Client: The surface in question is an exposed, strand-rich face of the small ribosomal subunit protein bS16 from a Planctomycetota bacterium, together with its neighboring loops. The binder is an antibody Fv, a heavy-chain and a light-chain variable domain. These are the starting sequences, with residues numbered sequentially along each chain.

Target, bS16: MAVRIRLTRYGKKNRSYSRVAVFDSRSRRDGRYLECLGGYDPLVKDPAKKLTVNVERLQHWVRHGARPTPNLEKILEHCGVSLQSPPPAKAAPVKPSAKK

Starting Fv, heavy-chain then light-chain: VH: QVQLQQPGAELVKPGASVKMSCKASGYTFIYYDITWVKQRPGQGLEWIGDIWPLFGETNYNEKFKSKATLTVDTSSSTAYMQLRSLTSEDSAVYYCARDYTGPSSSDESENYWGQGTSVTVSS VL: DIVLTQSPVSLAVSLGQRATISCRASESVTKGRYIFVYWYQQKPGQAPKLLIYRASNLASGIPARFSGSGSRTDFTLTIHPVEADDVATYYCQQDTIHSVTFGGGTKLEIK

A model of the two together, with the target as the first chain:
Amino acid sequence: MAVRIRLTRYGKKNRSYSRVAVFDSRSRRDGRYLECLGGYDPLVKDPAKKLTVNVERLQHWVRHGARPTPNLEKILEHCGVSLQSPPPAKAAPVKPSAKK
Amino acid sequence: QVQLQQPGAELVKPGASVKMSCKASGYTFIYYDITWVKQRPGQGLEWIGDIWPLFGETNYNEKFKSKATLTVDTSSSTAYMQLRSLTSEDSAVYYCARDYTGPSSSDESENYWGQGTSVTVSS
Amino acid sequence: DIVLTQSPVSLAVSLGQRATISCRASESVTKGRYIFVYWYQQKPGQAPKLLIYRASNLASGIPARFSGSGSRTDFTLTIHPVEADDVATYYCQQDTIHSVTFGGGTKLEIK
Repeated sequence: MAVRIRLTRYGKKNRSYSRVAVFDSRSRRDGRYLECLGGYDPLVKDPAKKLTVNVERLQHWVRHGARPTPNLEKILEHCGVSLQSPPPAKAAPVKPSAKK
Repeated sequence: QVQLQQPGAELVKPGASVKMSCKASGYTFIYYDITWVKQRPGQGLEWIGDIWPLFGETNYNEKFKSKATLTVDTSSSTAYMQLRSLTSEDSAVYYCARDYTGPSSSDESENYWGQGTSVTVSS
Repeated sequence: DIVLTQSPVSLAVSLGQRATISCRASESVTKGRYIFVYWYQQKPGQAPKLLIYRASNLASGIPARFSGSGSRTDFTLTIHPVEADDVATYYCQQDTIHSVTFGGGTKLEIK
């Protein structure tokens, strides 16, 4: 399933801010989103405060093949949000196939 | 566990205002809209409006735009509704409810309402 | 605003029989492939309880004897078989992004 993560103005259209949301790429662009991950306000100057996103849910969708739009990727980078989970700081050796 | 706690009752005088709370717990408050609903005794449900806590974005039923004001305090995970210029028509139970995050999320099959605040406007 | 008209206003149904409640919208409530119609049950002194989301999907913890159907403007809640615990008022709701409305309600009683 092709899934995009993008900005959308869900609800009233006269606001500066947007929802950060997941869409099925086969849906119409003005279709309803699959999940809302947070919000973005371009008028806020502090990069740490422009974007509020559920990072765990964002990274979950990205791991499962979702792609942010190029514009959203630039915003995520500017605001310091990683698309990938960091590796565990102290990963212990694990038996191969412990659960297989 | 998701909970929305509302005060049980408010007794107020005509012409006054009342501000009631809806305290959310058990989930991340800023990701879910809060919807407010009115029900007069023996009557149906009326949508008052909703608020998205992250930015305080509100949508109102036109009937209630001059009556109700919705706000949030994200630091306390609490939504508020203020009713002004109270009349006997405002005597009702007022519910808050958590909306869902989206049609493909697991939360749409679940629905969480407060138990309601009974407002009585005494003559 | 989209007006939802429920019928009947009240009905009495024998235990074990079928109850059918209608909700008609003044304009289409279908947006793309999604239908934004919801059904709630309300017992006296209690908050409404979600039964059906998106016209036909059973909410978490709701028995399969509840079902919903319909499209565009005509929607139906069906309860089969009716049990004593089903005595309540039932409401349809639409939520098409820019407005939310409820039907006038239908009281179900046991005959």

What does this surface offer a binder?

Consultant: It is rich in positive charge: Arg15, Arg19, Arg26, Arg28 and Arg32 of the target all lie in or near the site. Among them sit Tyr17 and Tyr33, a flat stretch at Gly38 and Gly39, and a few acidic residues such as Asp24 and Glu35. The starting heavy-chain covers the glycine stretch and Arg19, while the light-chain lies near Asp24 and Arg32. Structures and outcomes alike are computed: a structure prediction model's interface score, not an assay, decides whether a swap counts as better or worse.

Client: First step: methionine in place of heavy-chain Tyr31 and methionine in place of heavy-chain Trp52. What happens?

Consultant: Tyr31, in CDR-H1, packs against target Gly38, Val53 and Asn54, and its side chain hydrogen-bonds to the backbone of the last two. Trp52, in CDR-H2, covers Arg19, Cys36, Gly38 and Gly39. The double swap is predicted to diminish binding, so the parent sequence stays. The model settles on no reliable placement for either methionine. Methionine cannot replace tyrosine's side-chain hydrogen bonds, which may contribute, but the two swaps cannot be separated.

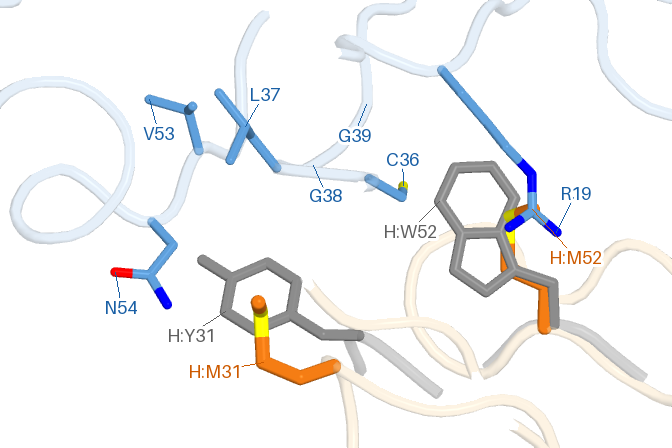
Methionine in place of heavy-chain Tyr31 and Trp52, near target Arg19, Gly38, Gly39, Val53 and Asn54, with the old side chains gray, the new ones orange, the target's residues blue, and the variant laid onto the earlier pose. These views use one predicted model apiece and draw its polar contacts as dashes; the text goes by what most predictions agree on, which may be fewer bonds.

Client: Next, tyrosine in place of heavy-chain Leu54?

Consultant: Leu54, in CDR-H2, packs on target Gly39 and Thr52. Predicted binding is reduced, and the swap is dropped. The new contacts cannot be read with confidence; tyrosine's extra bulk may be hard to fit here.

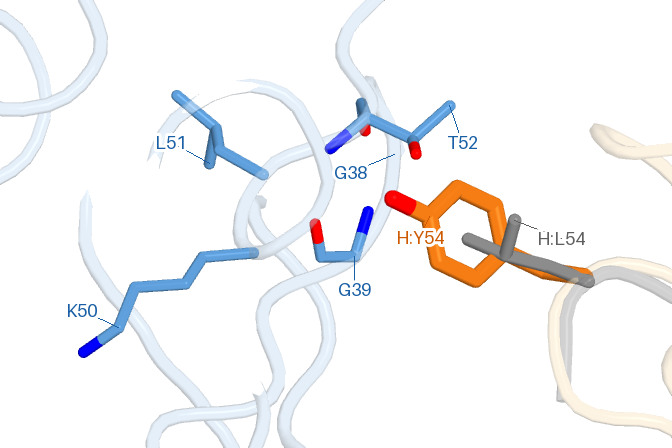
Tyrosine in place of heavy-chain Leu54, near target Gly38, Gly39 and Thr52, laid onto the earlier pose.

Client: And alanine in place of that same Leu54?

Consultant: The same packing on Gly39 and Thr52 is at stake. Alanine is disfavored by the calculation, and leucine remains. Its modelled pose is uncertain too, but so small a side chain probably gives up some of the nonpolar contact.

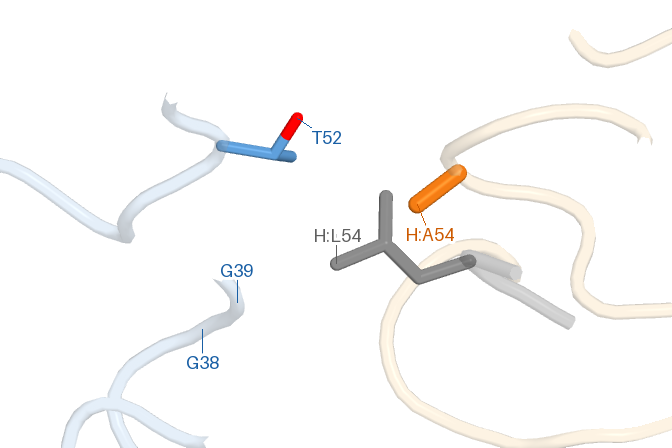
Alanine in place of heavy-chain Leu54, near target Gly38, Gly39 and Thr52.

Client: Then isoleucine in place of heavy-chain Glu57, with glutamate in place of heavy-chain Asn59?

Consultant: Both sit in CDR-H2. Glu57 packs on target Tyr17, and Asn59 makes only slight contact with Lys12. The pair is predicted to bind more weakly, so neither swap is kept. No dependable contacts emerge. Losing a negative charge at 57, close to basic residues, is a possible cost; the glutamate at 59 cannot be judged separately.

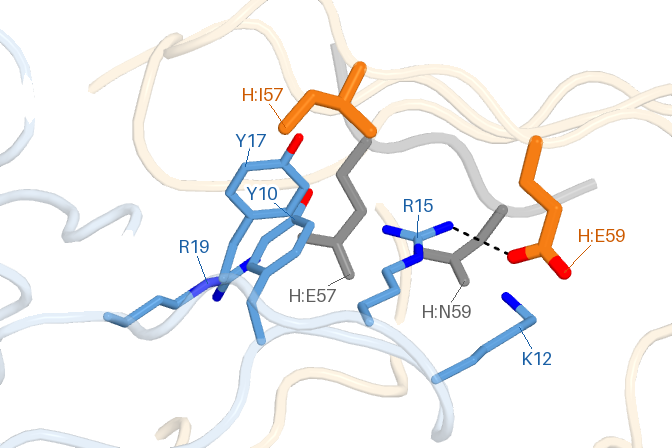
Isoleucine in place of heavy-chain Glu57 and glutamate in place of Asn59, near target Lys12, Arg15, Tyr17 and Arg19.

Client: What about serine in place of heavy-chain Asp33?

Consultant: Asp33, in CDR-H1, forms a salt bridge with target Arg19. Predicted binding is reduced, and aspartate stays. Serine's position is not well defined, but it carries no charge, so it cannot restore that salt bridge. This is the likely reason.

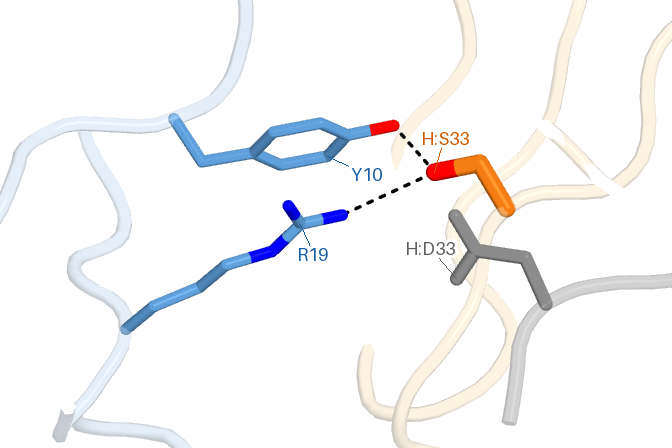
Serine in place of heavy-chain Asp33, near target Tyr10 and Arg19.

Client: Now glutamine in place of heavy-chain Ile30, plus methionine in place of light-chain Tyr34?

Consultant: These are peripheral contacts: Ile30, in CDR-H1, just grazes target Thr52, and Tyr34, in CDR-L1, just grazes Leu34. Even so, the calculation disfavors the combination, and the parent sequence is unchanged. Neither new side chain is placed reliably, and the contacts do not explain the loss.

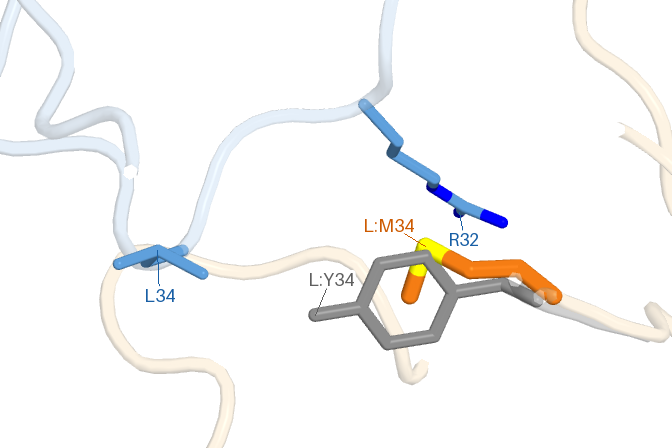
Methionine in place of light-chain Tyr34, near target Arg32 and Leu34, laid onto the earlier pose.

Client: Leucine in place of heavy-chain Phe55, with arginine in place of heavy-chain Gly102?

Consultant: Phe55, in CDR-H2, packs on target Tyr17, Gly39 and Asp41. Gly102, in CDR-H3, lightly meets Leu34 and Glu35. Together the swaps are predicted to diminish binding and are set aside. The new arrangement is uncertain. Leucine lacks phenylalanine's aromatic ring, which may matter beside Tyr17, though the arginine could share the blame.

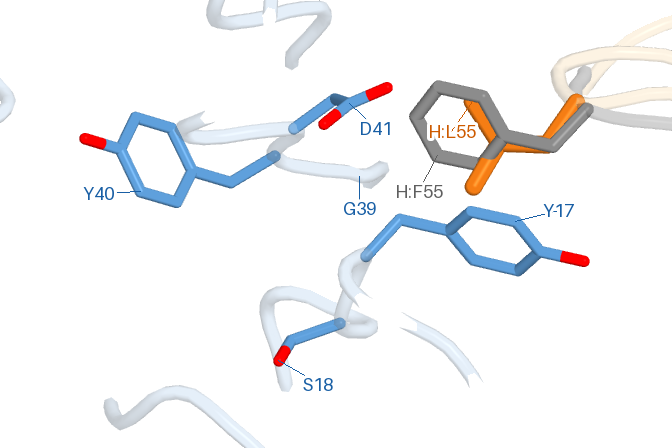
Leucine in place of heavy-chain Phe55, near target Tyr17, Gly39, Tyr40 and Asp41, laid onto the earlier pose.

Client: Back to heavy-chain Ile30: threonine in its place, alone?

Consultant: The old residue has only that light touch on target Thr52. The single swap is predicted to bind more weakly, so isoleucine stays. Threonine gains no contact that can be trusted. It is more polar than isoleucine, as glutamine is, and that may not suit this edge, but the evidence is thin.

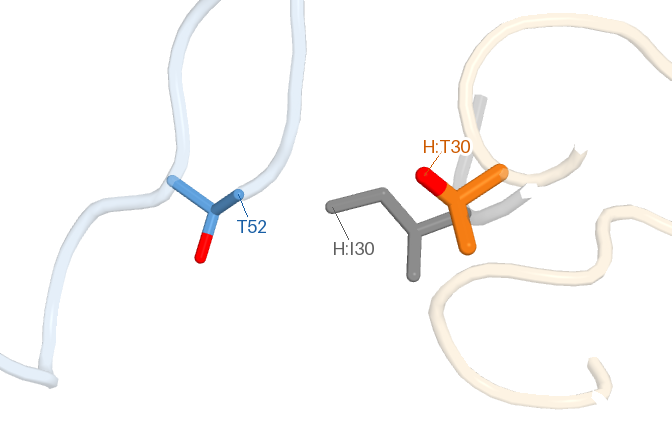
Threonine in place of heavy-chain Ile30, near target Thr52.

Client: Isoleucine in place of heavy-chain Leu54, together with isoleucine in place of heavy-chain Asn59?

Consultant: Leu54 packs on target Gly39 and Thr52; Asn59 is only marginally in contact with Lys12. Predicted binding is again reduced, and the parent sequence holds. The model is unsure of both new side chains. Isoleucine is as nonpolar as leucine but differently branched, so shape may matter at 54, unless the swap at 59 is responsible.

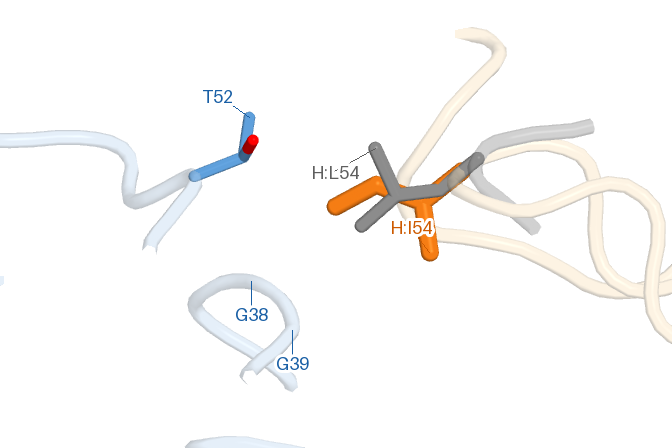
Isoleucine in place of heavy-chain Leu54, near target Gly38, Gly39 and Thr52.

Client: Isoleucine in place of heavy-chain Phe55, and aspartate in place of heavy-chain Ser104?

Consultant: Phe55 packs on target Tyr17, Gly39 and Asp41, while Ser104, in CDR-H3, has no lasting contact with the target. The calculation disfavors the pair, and both are rejected. Their new contacts are unclear. Loss of the aromatic ring at 55 is a plausible cause, but the added charge at 104 is not excluded.

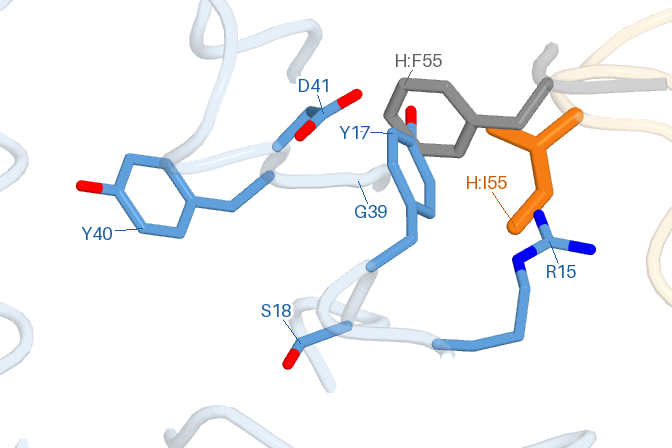
Isoleucine in place of heavy-chain Phe55, near target Arg15, Tyr17, Gly39, Tyr40 and Asp41.

Client: Glutamate in place of heavy-chain Leu54?

Consultant: This puts a charge where leucine packs on target Gly39 and Thr52. It is predicted to diminish binding, so leucine is retained. No firm pose shows the glutamate finding a partner, and a charged group is likely a poor substitute for nonpolar packing.

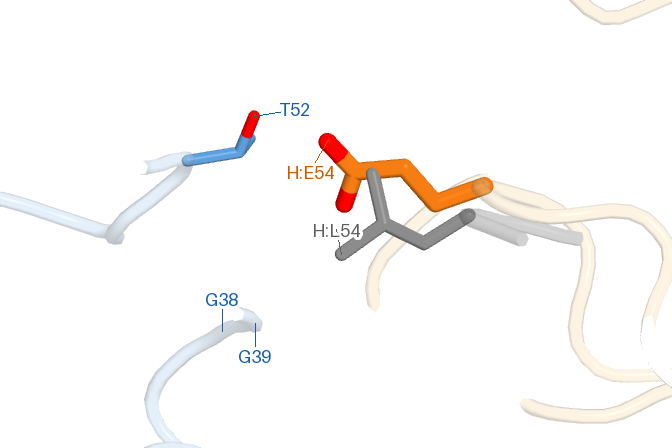
Glutamate in place of heavy-chain Leu54, near target Gly38, Gly39 and Thr52, laid onto the earlier pose.

Client: Leucine in place of heavy-chain Ser104, with aspartate in place of light-chain Lys31?

Consultant: Neither old residue, one in CDR-H3 and the other in CDR-L1, holds a steady contact with the target. The pair is predicted to bind more tightly, and the parent sequence now carries both swaps. Leu104 packs on target Leu34 and Trp61 and pairs backbone to backbone with Leu34. Asp31 packs on Ser27 and Gly31, and its side chain hydrogen-bonds to the backbone of Arg28 and Arg32. Nearby, heavy-chain Ser105 now packs on Glu35. Replacing a positive charge with a negative one probably suits this arginine-rich area, but the gain belongs to the pair.

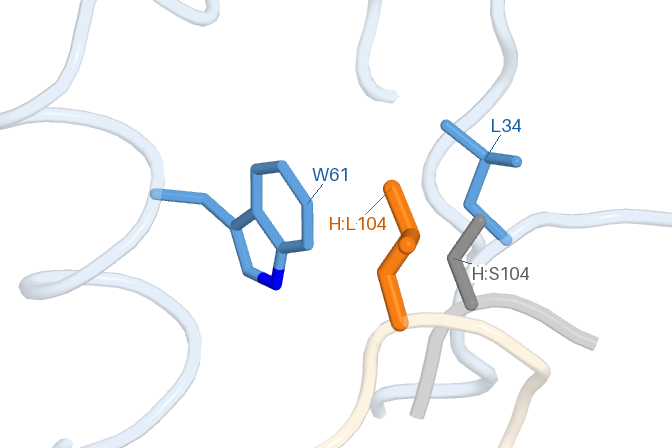
Leucine in place of heavy-chain Ser104, near target Leu34 and Trp61.

Client: On that new parent, isoleucine in place of heavy-chain Phe55, with alanine in place of light-chain Gly32?

Consultant: Phe55 still packs on target Tyr17, Gly39 and Asp41; Gly32, in CDR-L1, brushes Arg26 and Ser27. Predicted binding is reduced by a large margin, and the parent sequence stands. The new contacts are unresolved. The missing aromatic ring is again a candidate, with the alanine's share unknown.

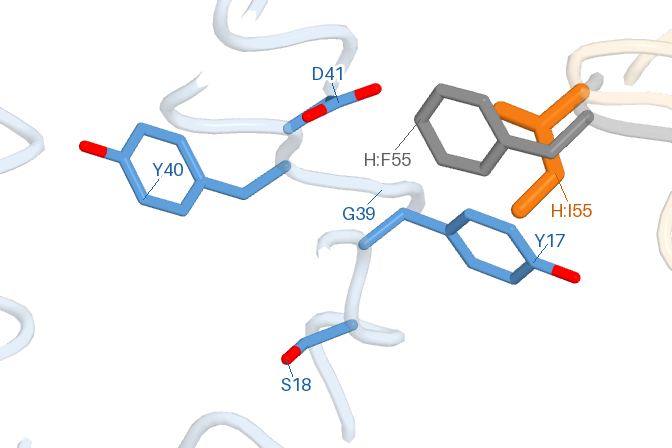
Isoleucine in place of heavy-chain Phe55, near target Tyr17, Gly39, Tyr40 and Asp41, laid onto the earlier pose.

Client: Arginine in place of heavy-chain Trp52?

Consultant: Trp52 packs on target Arg19, Cys36, Gly38 and Gly39. The swap is strongly disfavored by the calculation, and tryptophan stays. The arginine has no trustworthy pose, but it brings positive charge close to Arg19, where repulsion is likely.

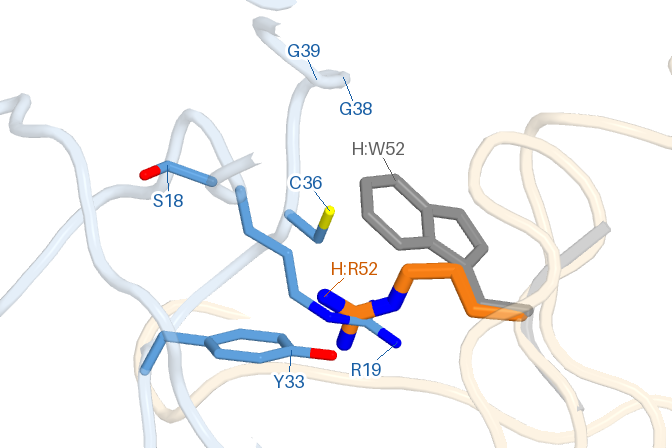
Arginine in place of heavy-chain Trp52, near target Arg19, Tyr33, Cys36, Gly38 and Gly39, laid onto the earlier pose.

Client: Glycine in place of heavy-chain Asp33, and arginine in place of heavy-chain Glu57?

Consultant: In the current parent, both acids form salt bridges with target Arg19, and Glu57 also packs on Tyr17. Their combined loss is predicted to bind far more weakly, so both acids remain. Nothing definite can be said of the new contacts. Removing two negative charges and adding a positive one beside basic residues likely hurts, though the shares cannot be divided.

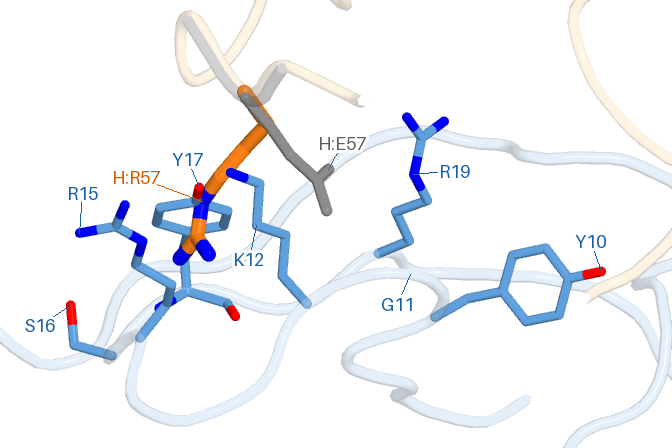
Arginine in place of heavy-chain Glu57, near target Lys12, Arg15, Tyr17 and Arg19, laid onto the earlier pose.

Client: Valine in place of heavy-chain Phe55, with nothing else changed?

Consultant: The packing on target Tyr17, Gly39 and Asp41 is tested alone here. Predicted binding falls sharply, and phenylalanine is kept. Valine's placement is uncertain; it is smaller and has no aromatic ring, so it probably covers this spot poorly.

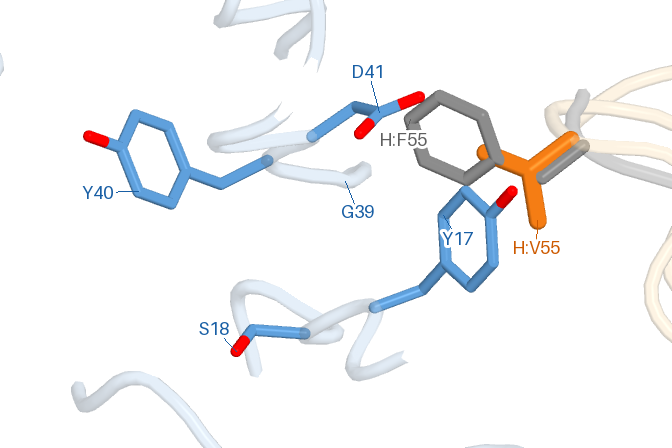
Valine in place of heavy-chain Phe55, near target Tyr17, Gly39, Tyr40 and Asp41.

Client: Asparagine in place of heavy-chain Tyr100?

Consultant: Tyr100, in CDR-H3, hydrogen-bonds to target Arg32. The swap is predicted to boost binding by a large margin, and it joins the parent sequence. Asn100 itself has no steady contact. Instead, neighboring heavy-chain Asp99 forms a salt bridge with Arg32 and a hydrogen bond to Tyr33, and light-chain Arg33 packs on Asp24. Some contacts disappear: Thr101's backbone pairing with Cys36, Leu104's packing on Leu34 and Ser105's on Glu35. The smaller asparagine may leave room for Asp99 to engage Arg32.

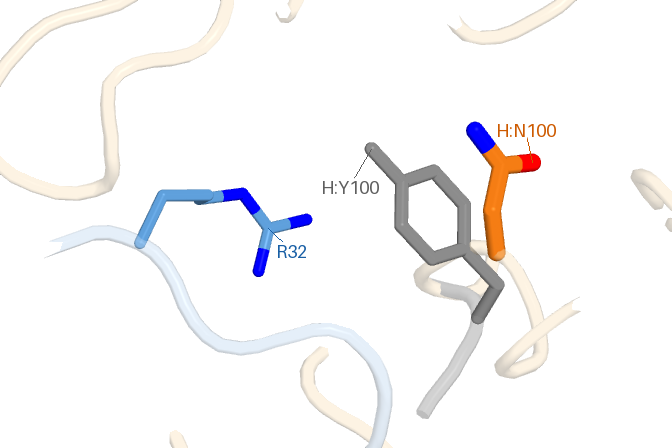
Asparagine in place of heavy-chain Tyr100, near target Arg32.

Client: Tyrosine in place of heavy-chain Phe55, with lysine in place of light-chain Ile97?

Consultant: Phe55 packs on target Tyr17, Gly39 and Asp41; Ile97, in CDR-L3, packs on Tyr10, Arg32 and Tyr33. Predicted binding is improved, and both swaps are carried forward. Tyr55 keeps all the old packing, and its side chain adds a hydrogen bond to the backbone of Tyr40. Lys97 retains only a faint contact with Arg32. Heavy-chain Thr101 gains packing on Tyr33, while Glu57 loses its salt bridge with Arg19. The added hydrogen bond is a likely help; the contacts show no benefit from the lysine, and the pair is not separated.

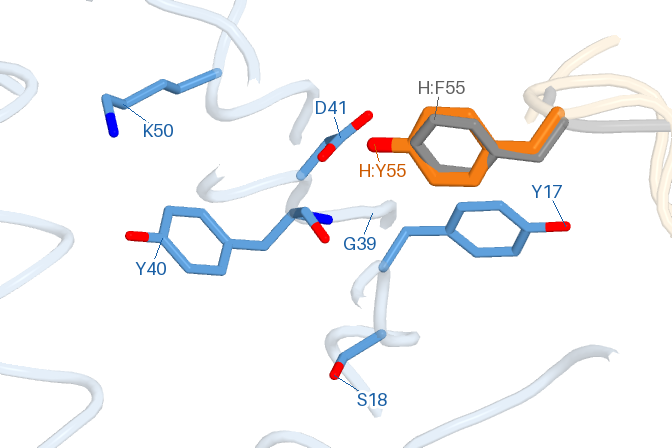
Tyrosine in place of heavy-chain Phe55, near target Tyr17, Gly39, Tyr40 and Asp41.

Client: Which sequence stands as the overall best?

Consultant: The one from this step, predicted to bind far more tightly than the start. It carries heavy-chain Tyr55, Asn100 and Leu104, and light-chain Asp31 and Lys97.

Best design, heavy-chain then light-chain: VH: QVQLQQPGAELVKPGASVKMSCKASGYTFIYYDITWVKQRPGQGLEWIGDIWPLYGETNYNEKFKSKATLTVDTSSSTAYMQLRSLTSEDSAVYYCARDNTGPLSSDESENYWGQGTSVTVSS VL: DIVLTQSPVSLAVSLGQRATISCRASESVTDGRYIFVYWYQQKPGQAPKLLIYRASNLASGIPARFSGSGSRTDFTLTIHPVEADDVATYYCQQDTKHSVTFGGGTKLEIK

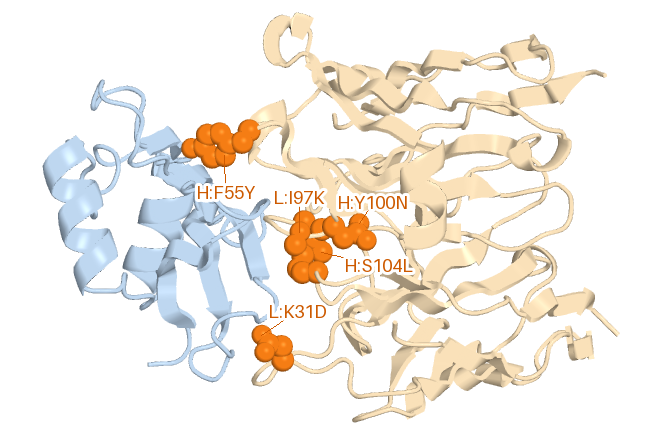
The whole final complex, with the target pale blue, the binder pale orange, and the side chains that differ from the start shown as orange spheres.

Client: What, then, does this target want from a binder?

Consultant: The predictions favor negative charge facing its arginines. Heavy-chain Asp33 pairs with target Arg19, Asp99 with Arg32, and Glu57 with Arg15 in the final model. Losing the charge at 33 alone is unfavorable; the evidence at 57 comes only from paired swaps. Light-chain Asp31 also fits this pattern, though it arrived together with Leu104.

Across the glycine stretch, they favor nonpolar and aromatic cover. At heavy-chain 54, leucine outperforms tyrosine, alanine and glutamate, and also isoleucine in a paired swap. Position 55 wants an aromatic ring: valine alone fails, as do leucine and isoleucine in pairs, while tyrosine appears in a favorable pair. Tryptophan suits 52, and Tyr31 is worth keeping for its packing and hydrogen bonds, although it was tested only alongside 52.

At heavy-chain 100, a small polar asparagine is favored over tyrosine, apparently through its neighbors' contacts. Light-chain Arg33, never varied, pairs with target Asp24 and looks sensible to keep.

What to avoid is positive charge at heavy-chain 52 and probably 57, a charged side chain at 54, and a small or non-aromatic one at 55. Leu104 and Lys97 deserve caution: each came in with a partner, and neither has a strong target contact in the final model.